An arginine sits on a beta strand of this target, a positive charge on a surface otherwise rich in glutamate and aspartate. The target is a PTS sugar transporter from Actinomycetes, possibly a single domain of it, and the binder is an antibody Fv.

Target sequence: MRYRDETDPQRAARLHAKTREKDMATKAEKIVAGLGGIENIDEIEGCITRLRTEVHDASKVDEAALKAAGAHGVVKMGTAIQVVIGTDADPIAADIEDMM

Starting design: VH: QVQLVQSGAEVKKPGSSVKVSCKASGYTSTSYSSSWVRQAPGQGLEYLGIIFFYRGRTNYNEKFKGRVTITADKSTSTAYMELSSLRSEDTAVYYCARYISSRLTGGRPIWVWGQGTMVTVSS VL: DVVMTQSPLSLPVTLGQPASISCRSSQSLEVLEGYNDLYWFQQRPGQSPRRLIYEASNRYSGVPDRFSGSGSGTDFTLKISRVEAEDVGVYYCMQRFQYPRTFGQGTKLEIK

The predicted pose of the binder on its target:
Amino acid sequence: MRYRDETDPQRAARLHAKTREKDMATKAEKIVAGLGGIENIDEIEGCITRLRTEVHDASKVDEAALKAAGAHGVVKMGTAIQVVIGTDADPIAADIEDMM
Amino acid sequence: QVQLVQSGAEVKKPGSSVKVSCKASGYTSTSYSSSWVRQAPGQGLEYLGIIFFYRGRTNYNEKFKGRVTITADKSTSTAYMELSSLRSEDTAVYYCARYISSRLTGGRPIWVWGQGTMVTVSS
Amino acid sequence: DVVMTQSPLSLPVTLGQPASISCRSSQSLEVLEGYNDLYWFQQRPGQSPRRLIYEASNRYSGVPDRFSGSGSGTDFTLKISRVEAEDVGVYYCMQRFQYPRTFGQGTKLEIK
């Protein structure tokens, strides 16, 4: 009697779900990294097409990394950083708030 | 609805300190910041500072440097503002204000103001 | 600090007539693509300030449509198309662009 490996389809489904979950969270994680990491973020809000953020240390904000993460524009005024990211702004802000 | 309830009016002597509390109530259990603003009789609004609840970080208006301390107790949703070395020109109504994110409102972010706390400094 | 300058400081208005309040900032409040980090508040006598306009031109829920905000950069305007008795109070602009947050001096609207 051949032993059946019962995990093949379940393993594939779990890997697929894990991969999708990571891909969907990747943009938020890249934006957090571009803002200097989660510990550097004092406030975040979604405003339809942009993120309004307050950071502790503006020198840790990497505008090139934010643009590589999908930002169409970045405005840096002291510790107030605004990131234009398109129609995903509110869901991304929610994902970042959950990390905080 | 979120409401901000402040502590009662205070009469203080010059050189003393005052500590005003501001407690959030309603359906929101979180606020990401609490700001403090004052208004002397017949005068305009003047910003004192802010505390961010996530990290406890503060930013103070330099005009009040060394005299203002803003703290928060996240477990009770209460922010505090303490002003030391009081002078007669510190007589004012002190307001707390909170910015409530779109995540909590389900729509646009909103400003919520407390009812104000009158602080009178007189000899 | 960003200096916010309102004019006029006193605004007597005939009931039913329009009112216009100017707010100027010492530096641009424009973030991107016409978004301006400027807010208007109304304070009735004896009351706390209440929110009126966000991002220069957007009314908060519950604000009558006779109120409108406009402007960009350094020059902003609050208009009331037909002043009503309940509009009496002091109107403040505020910038949220950077710390410290700063307010205009206020414009006292009165019915003459």

Every structure and outcome here reflects how a prediction model saw the interface, and none was measured in a lab. Binder residues are marked HC (heavy chain) or LC (light chain) and numbered sequentially along each chain, while unmarked residues belong to the target.

In the starting model, the HC loops faced acidic residues, including E39, D42, E45, E97 and D98. The LC loops met that arginine, R52, its neighbor R50, and a nonpolar patch around V75. Each step mutated the parent, meaning the best design so far.

Step 1, E to Q at LC position 55, was predicted to be tolerated, ranking about level with the parent, which was kept. LC E55 had formed a salt bridge with R50, whereas the neutral glutamine only grazed C47. The pose shifted: among other changes, HC R103 lost its salt bridge with D98 and HC R55 gained a hydrogen bond to the I41 backbone. Gains and losses may have roughly cancelled.

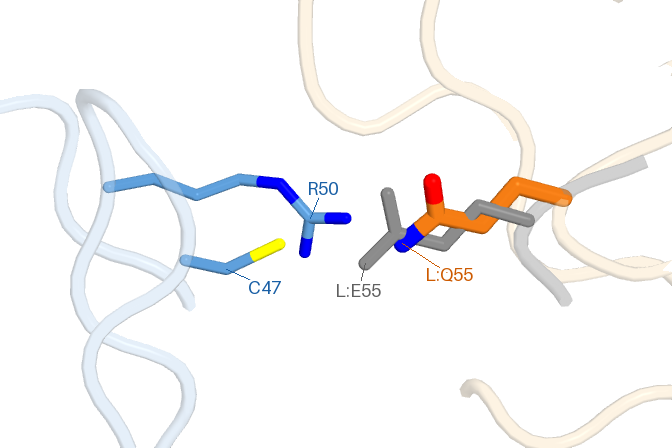
LC E to Q at position 55 with target C47 and R50, showing the old side chain in gray, the new one in orange and target residues in blue. The close-ups each come from a single predicted structure, whose polar contacts are dashed; the text follows the consensus of the predictions, so the two can differ.

Step 2 paired S to A at HC position 101 with R to Y at HC position 103, and was predicted to diminish binding sharply. HC S101 had only brushed E97, while HC R103 had paired with D98. The variant could not be placed reliably. Lost positive charge may have mattered, but the two mutations were not tested separately.

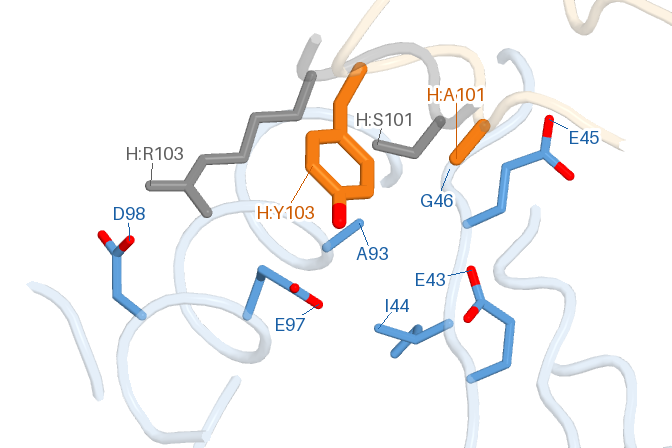
HC S to A at position 101 and R to Y at position 103, with target residues including E45, E97 and D98.

Step 3, R to Y at HC position 57, came out far behind in the prediction. The arginine had rested against D42 and H56 and formed a salt bridge with D42. Tyrosine cannot supply that charge, which may explain why no convincing pose emerged.

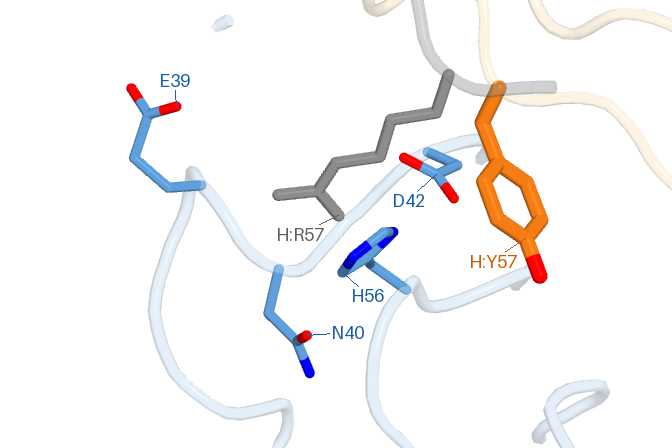
HC R to Y at position 57, with target E39, N40, D42 and H56.

In step 4, D to S at LC position 37 was predicted to be very damaging. The aspartate had made a salt bridge with R52 and a hydrogen bond to Q82. Serine, shorter and neutral, probably could not stand in for it, and the model found no dependable arrangement.

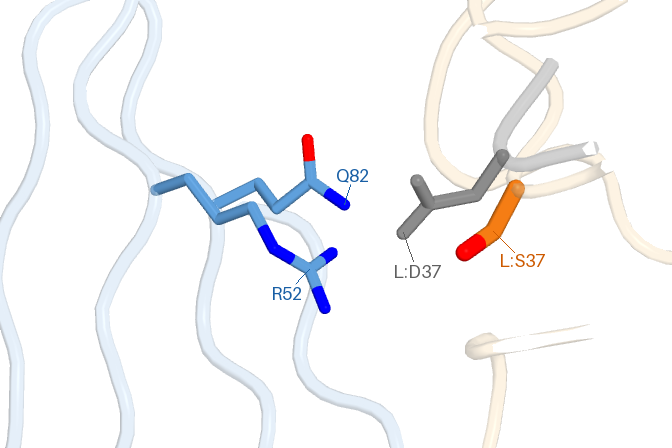
LC D to S at position 37, laid onto the parent's pose, with target R52 and Q82.

Step 5 combined Y to F at HC position 99 with R to K at LC position 96, and badly underperformed in silico. Both original residues had engaged E45, the tyrosine by a hydrogen bond and the arginine by a salt bridge. Phenylalanine lacks the hydroxyl, and lysine presents its charge differently. With the pose uncertain, either or both could have been responsible.

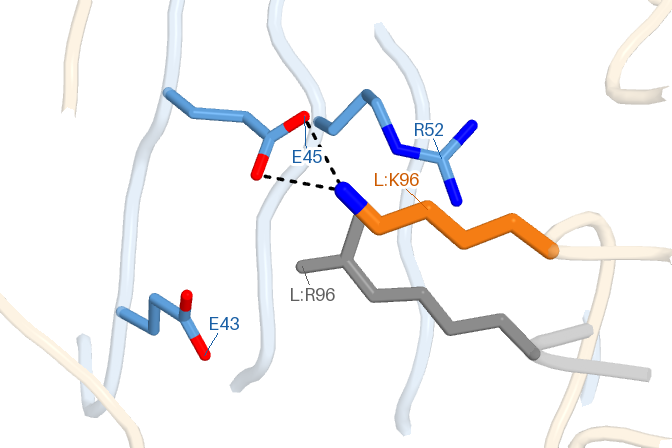
LC R to K at position 96, with target E43, E45 and R52.

Step 6, R to Y at HC position 57 plus R to V at HC position 108, was expected to give a much weaker binder. It replaced a partner of D42 and a side chain lying against I48, leaving no trustworthy pose. The tyrosine had already fared poorly alone, so this said little about the valine.

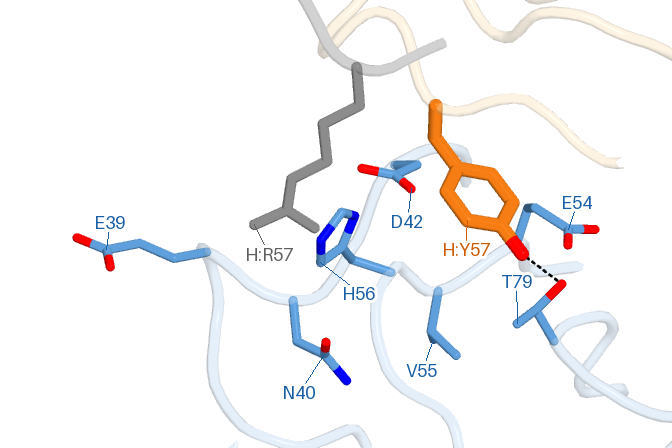
HC R to Y at position 57, with target residues including D42, E54, H56 and T79.

In step 7, D to Y at LC position 37 came out behind in the prediction. The complex was again uncertain. Both a small and a large neutral residue had now fallen short here, suggesting that the negative charge facing R52 mattered.

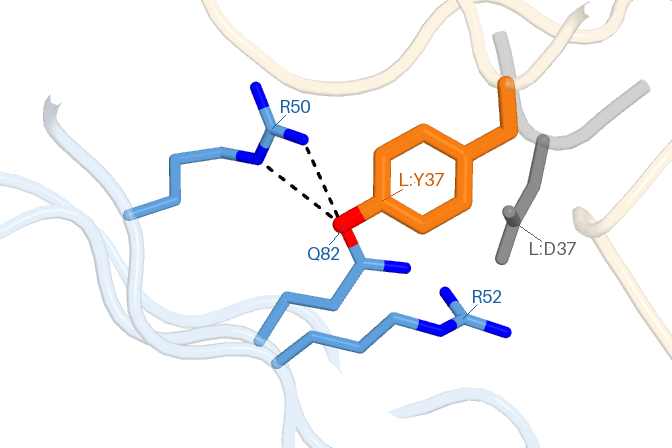
LC D to Y at position 37, with target R50, R52 and Q82.

Step 8, Y to E at HC position 99, was predicted to diminish binding. The tyrosine had hydrogen-bonded to E45, where a glutamate would set one negative charge against another. Repulsion was a plausible cause, though there was no reliable pose to show it.

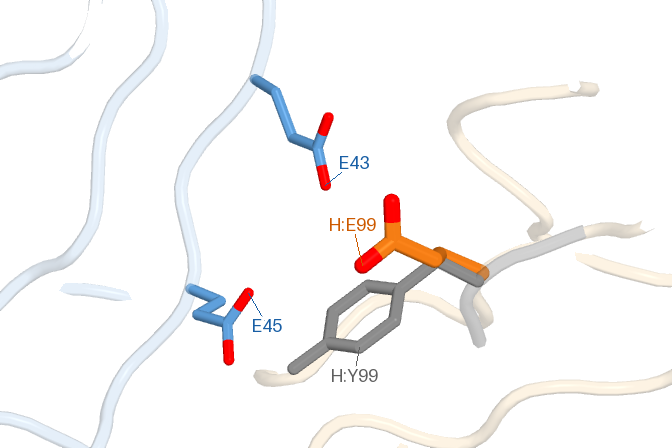
HC Y to E at position 99, laid onto the parent's pose, with target E43 and E45.

Step 9, Y to R at HC position 54, was predicted to boost binding. The tyrosine had simply leaned on M100. Arginine kept that contact and added a salt bridge with E39 and hydrogen bonds to the I38 and I41 backbone. Its long, charged side chain apparently suited this acidic edge, and the variant became the parent.

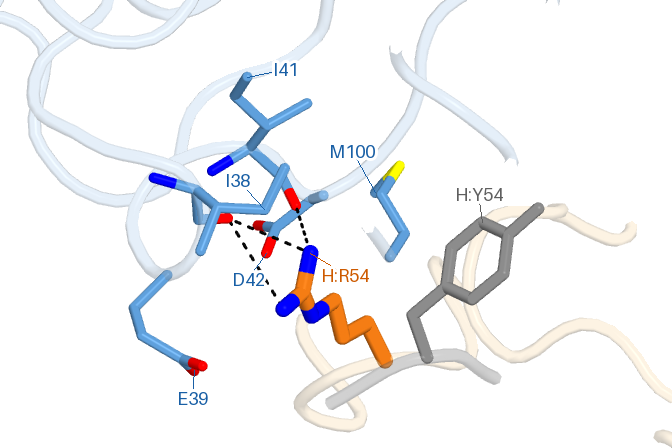
HC Y to R at position 54, with target I38, E39, I41, D42 and M100.

Step 10 joined R to L at HC position 54 with E to T at LC position 55, and was predicted to be highly damaging. Leucine could not make the arginine's polar contacts, and threonine lacked the charge to pair with R50. The model settled on no clear pose, and the share of each mutation remained unknown.

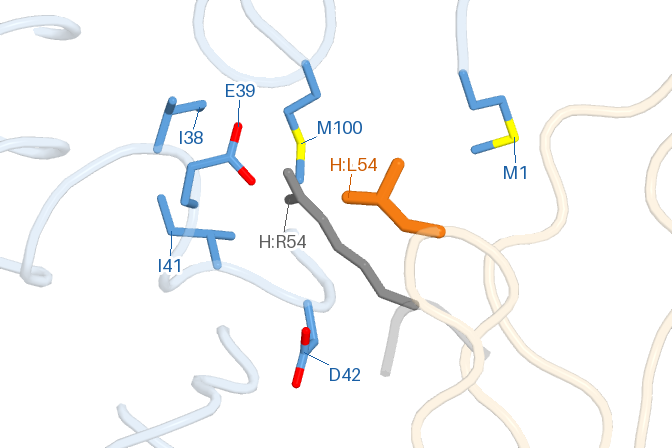
HC R to L at position 54, with target residues including I38, E39, I41 and M100.

In step 11, Y to D at LC position 35 underperformed in silico by a wide margin. The tyrosine had hydrogen-bonded to T49, and the variant could not be positioned with confidence. That contact alone did not explain so large a drop.

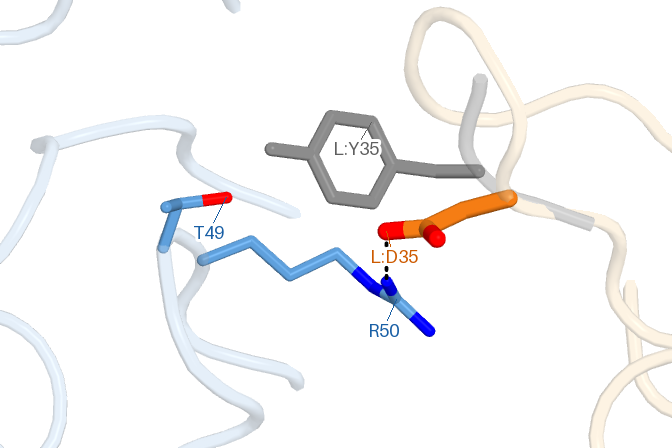
LC Y to D at position 35, with target T49 and R50.

Step 12, Y to R at HC position 99, came out far ahead in the prediction and became the parent. In the previous parent, the tyrosine had merely rested against E45, whereas arginine formed a salt bridge with it. Together with the glutamate result, this pointed to a preference for positive charge here.

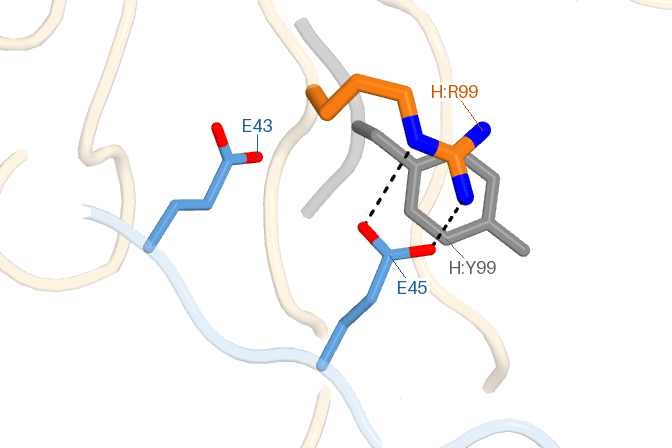
HC Y to R at position 99, with target E43 and E45.

Step 13 repeated R to Y at HC position 57 on this parent, and the variant was expected to be a far weaker binder. By now the arginine bridged D42 and E54 and hydrogen-bonded to T79 and the V55 backbone. Tyrosine only skimmed D42, E54 and T79, so the loss of that network was the likely cause.

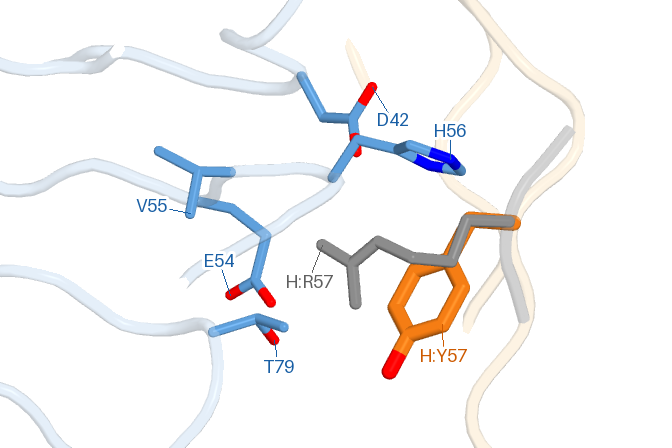
HC R to Y at position 57, with target D42, E54, V55, H56 and T79.

Step 14 combined R to S at HC position 55 with Y to D at LC position 35, and was predicted to be advantageous. HC S55 traded the arginine's hydrogen bond to the E39 backbone for hydrogen bonds to D42. LC D35 kept the bond to T49 and turned simple contact with R50 into a salt bridge. Both were carried forward, but neither could take sole credit. Given step 11, the aspartate's effect seemed to depend on context, perhaps on HC S55 or HC R99.

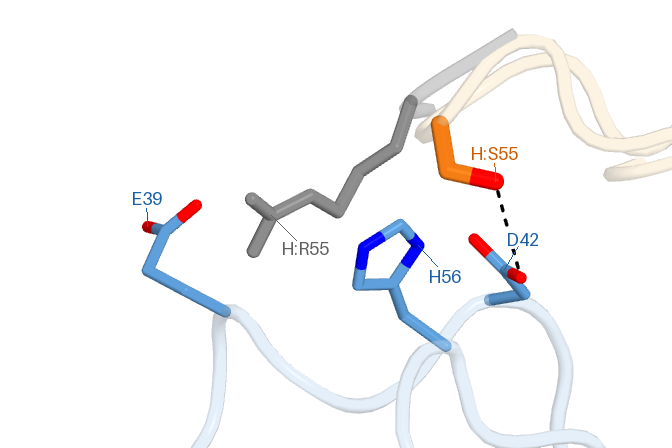
HC R to S at position 55, with target E39, D42 and H56.

In step 15, R to L at LC position 96 was predicted to diminish binding greatly. Leucine preserved the packing and backbone hydrogen bond with R52 and removed a positive charge beside it, but gave up the salt bridge with E45. That bridge apparently outweighed any repulsion from R52.

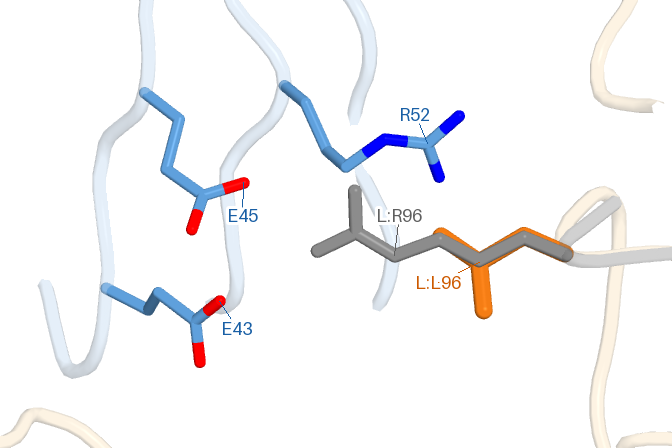
LC R to L at position 96, with target E43, E45 and R52.

Step 16, Y to E at HC position 32 with S to H at HC position 33, came out far behind in the prediction. HC Y32 had lain against E43, E97 and M100 and hydrogen-bonded to E97, while the glutamate scarcely reached E43. The histidine retained serine's hydrogen bond to E43. Lost aromatic packing and an acid among acids were plausible causes, though neither mutation was isolated.

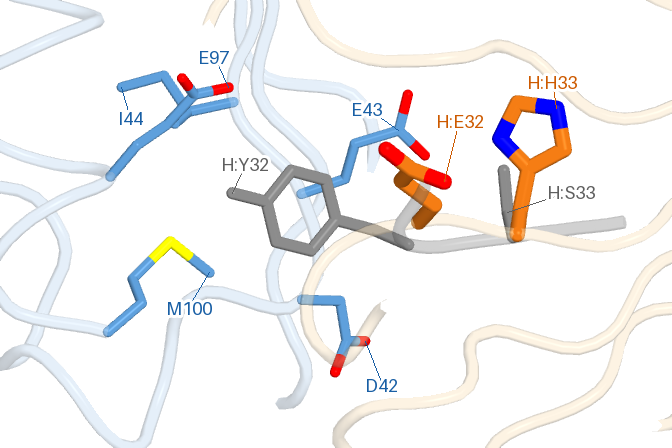
HC Y to E at position 32 and S to H at position 33, with target D42, E43, I44, E97 and M100.

The best design was the one from step 14, expected to be a much stronger binder than the start, with a confidently modelled interface. It carried Y to R at HC positions 54 and 99, R to S at HC position 55, and Y to D at LC position 35.

Final design: VH: QVQLVQSGAEVKKPGSSVKVSCKASGYTSTSYSSSWVRQAPGQGLEYLGIIFFRSGRTNYNEKFKGRVTITADKSTSTAYMELSSLRSEDTAVYYCARRISSRLTGGRPIWVWGQGTMVTVSS VL: DVVMTQSPLSLPVTLGQPASISCRSSQSLEVLEGDNDLYWFQQRPGQSPRRLIYEASNRYSGVPDRFSGSGSGTDFTLKISRVEAEDVGVYYCMQRFQYPRTFGQGTKLEIK

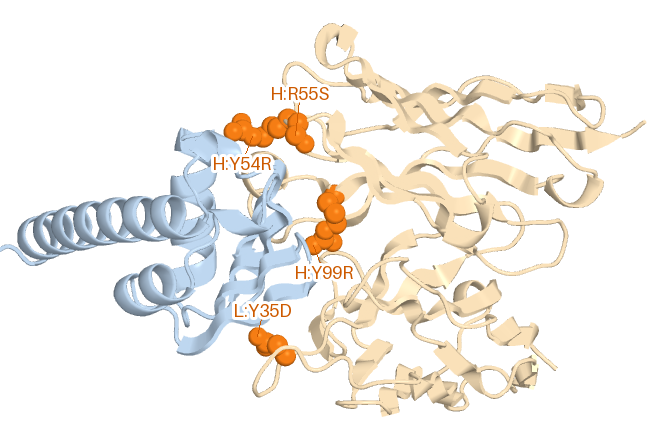
The whole final complex, with the target in pale blue, the binder in pale orange and side chains that differ from the start as orange spheres.

Overall, the predictions favored matching charge patch by patch. The acidic surface called for arginines: HC R57 at D42 and E54, HC R99 and LC R96 at E45, and HC R54 reaching the I38 and I41 backbone. The basic pair, R50 and R52, favored aspartate at LC position 37, while the charge at LC position 55 appeared dispensable in the starting design. LC D35 was favored only alongside the small, polar HC S55, with HC R99 already present.

The best model also kept aromatic HC Y32 against E97 and M100, HC R103 at D98, and the untested LC V31, LC L32 and LC F97 on the nonpolar patch. The predictions argued against placing acids opposite acids, and against trading the salt bridges at HC position 57 or LC positions 37 and 96 for neutral side chains.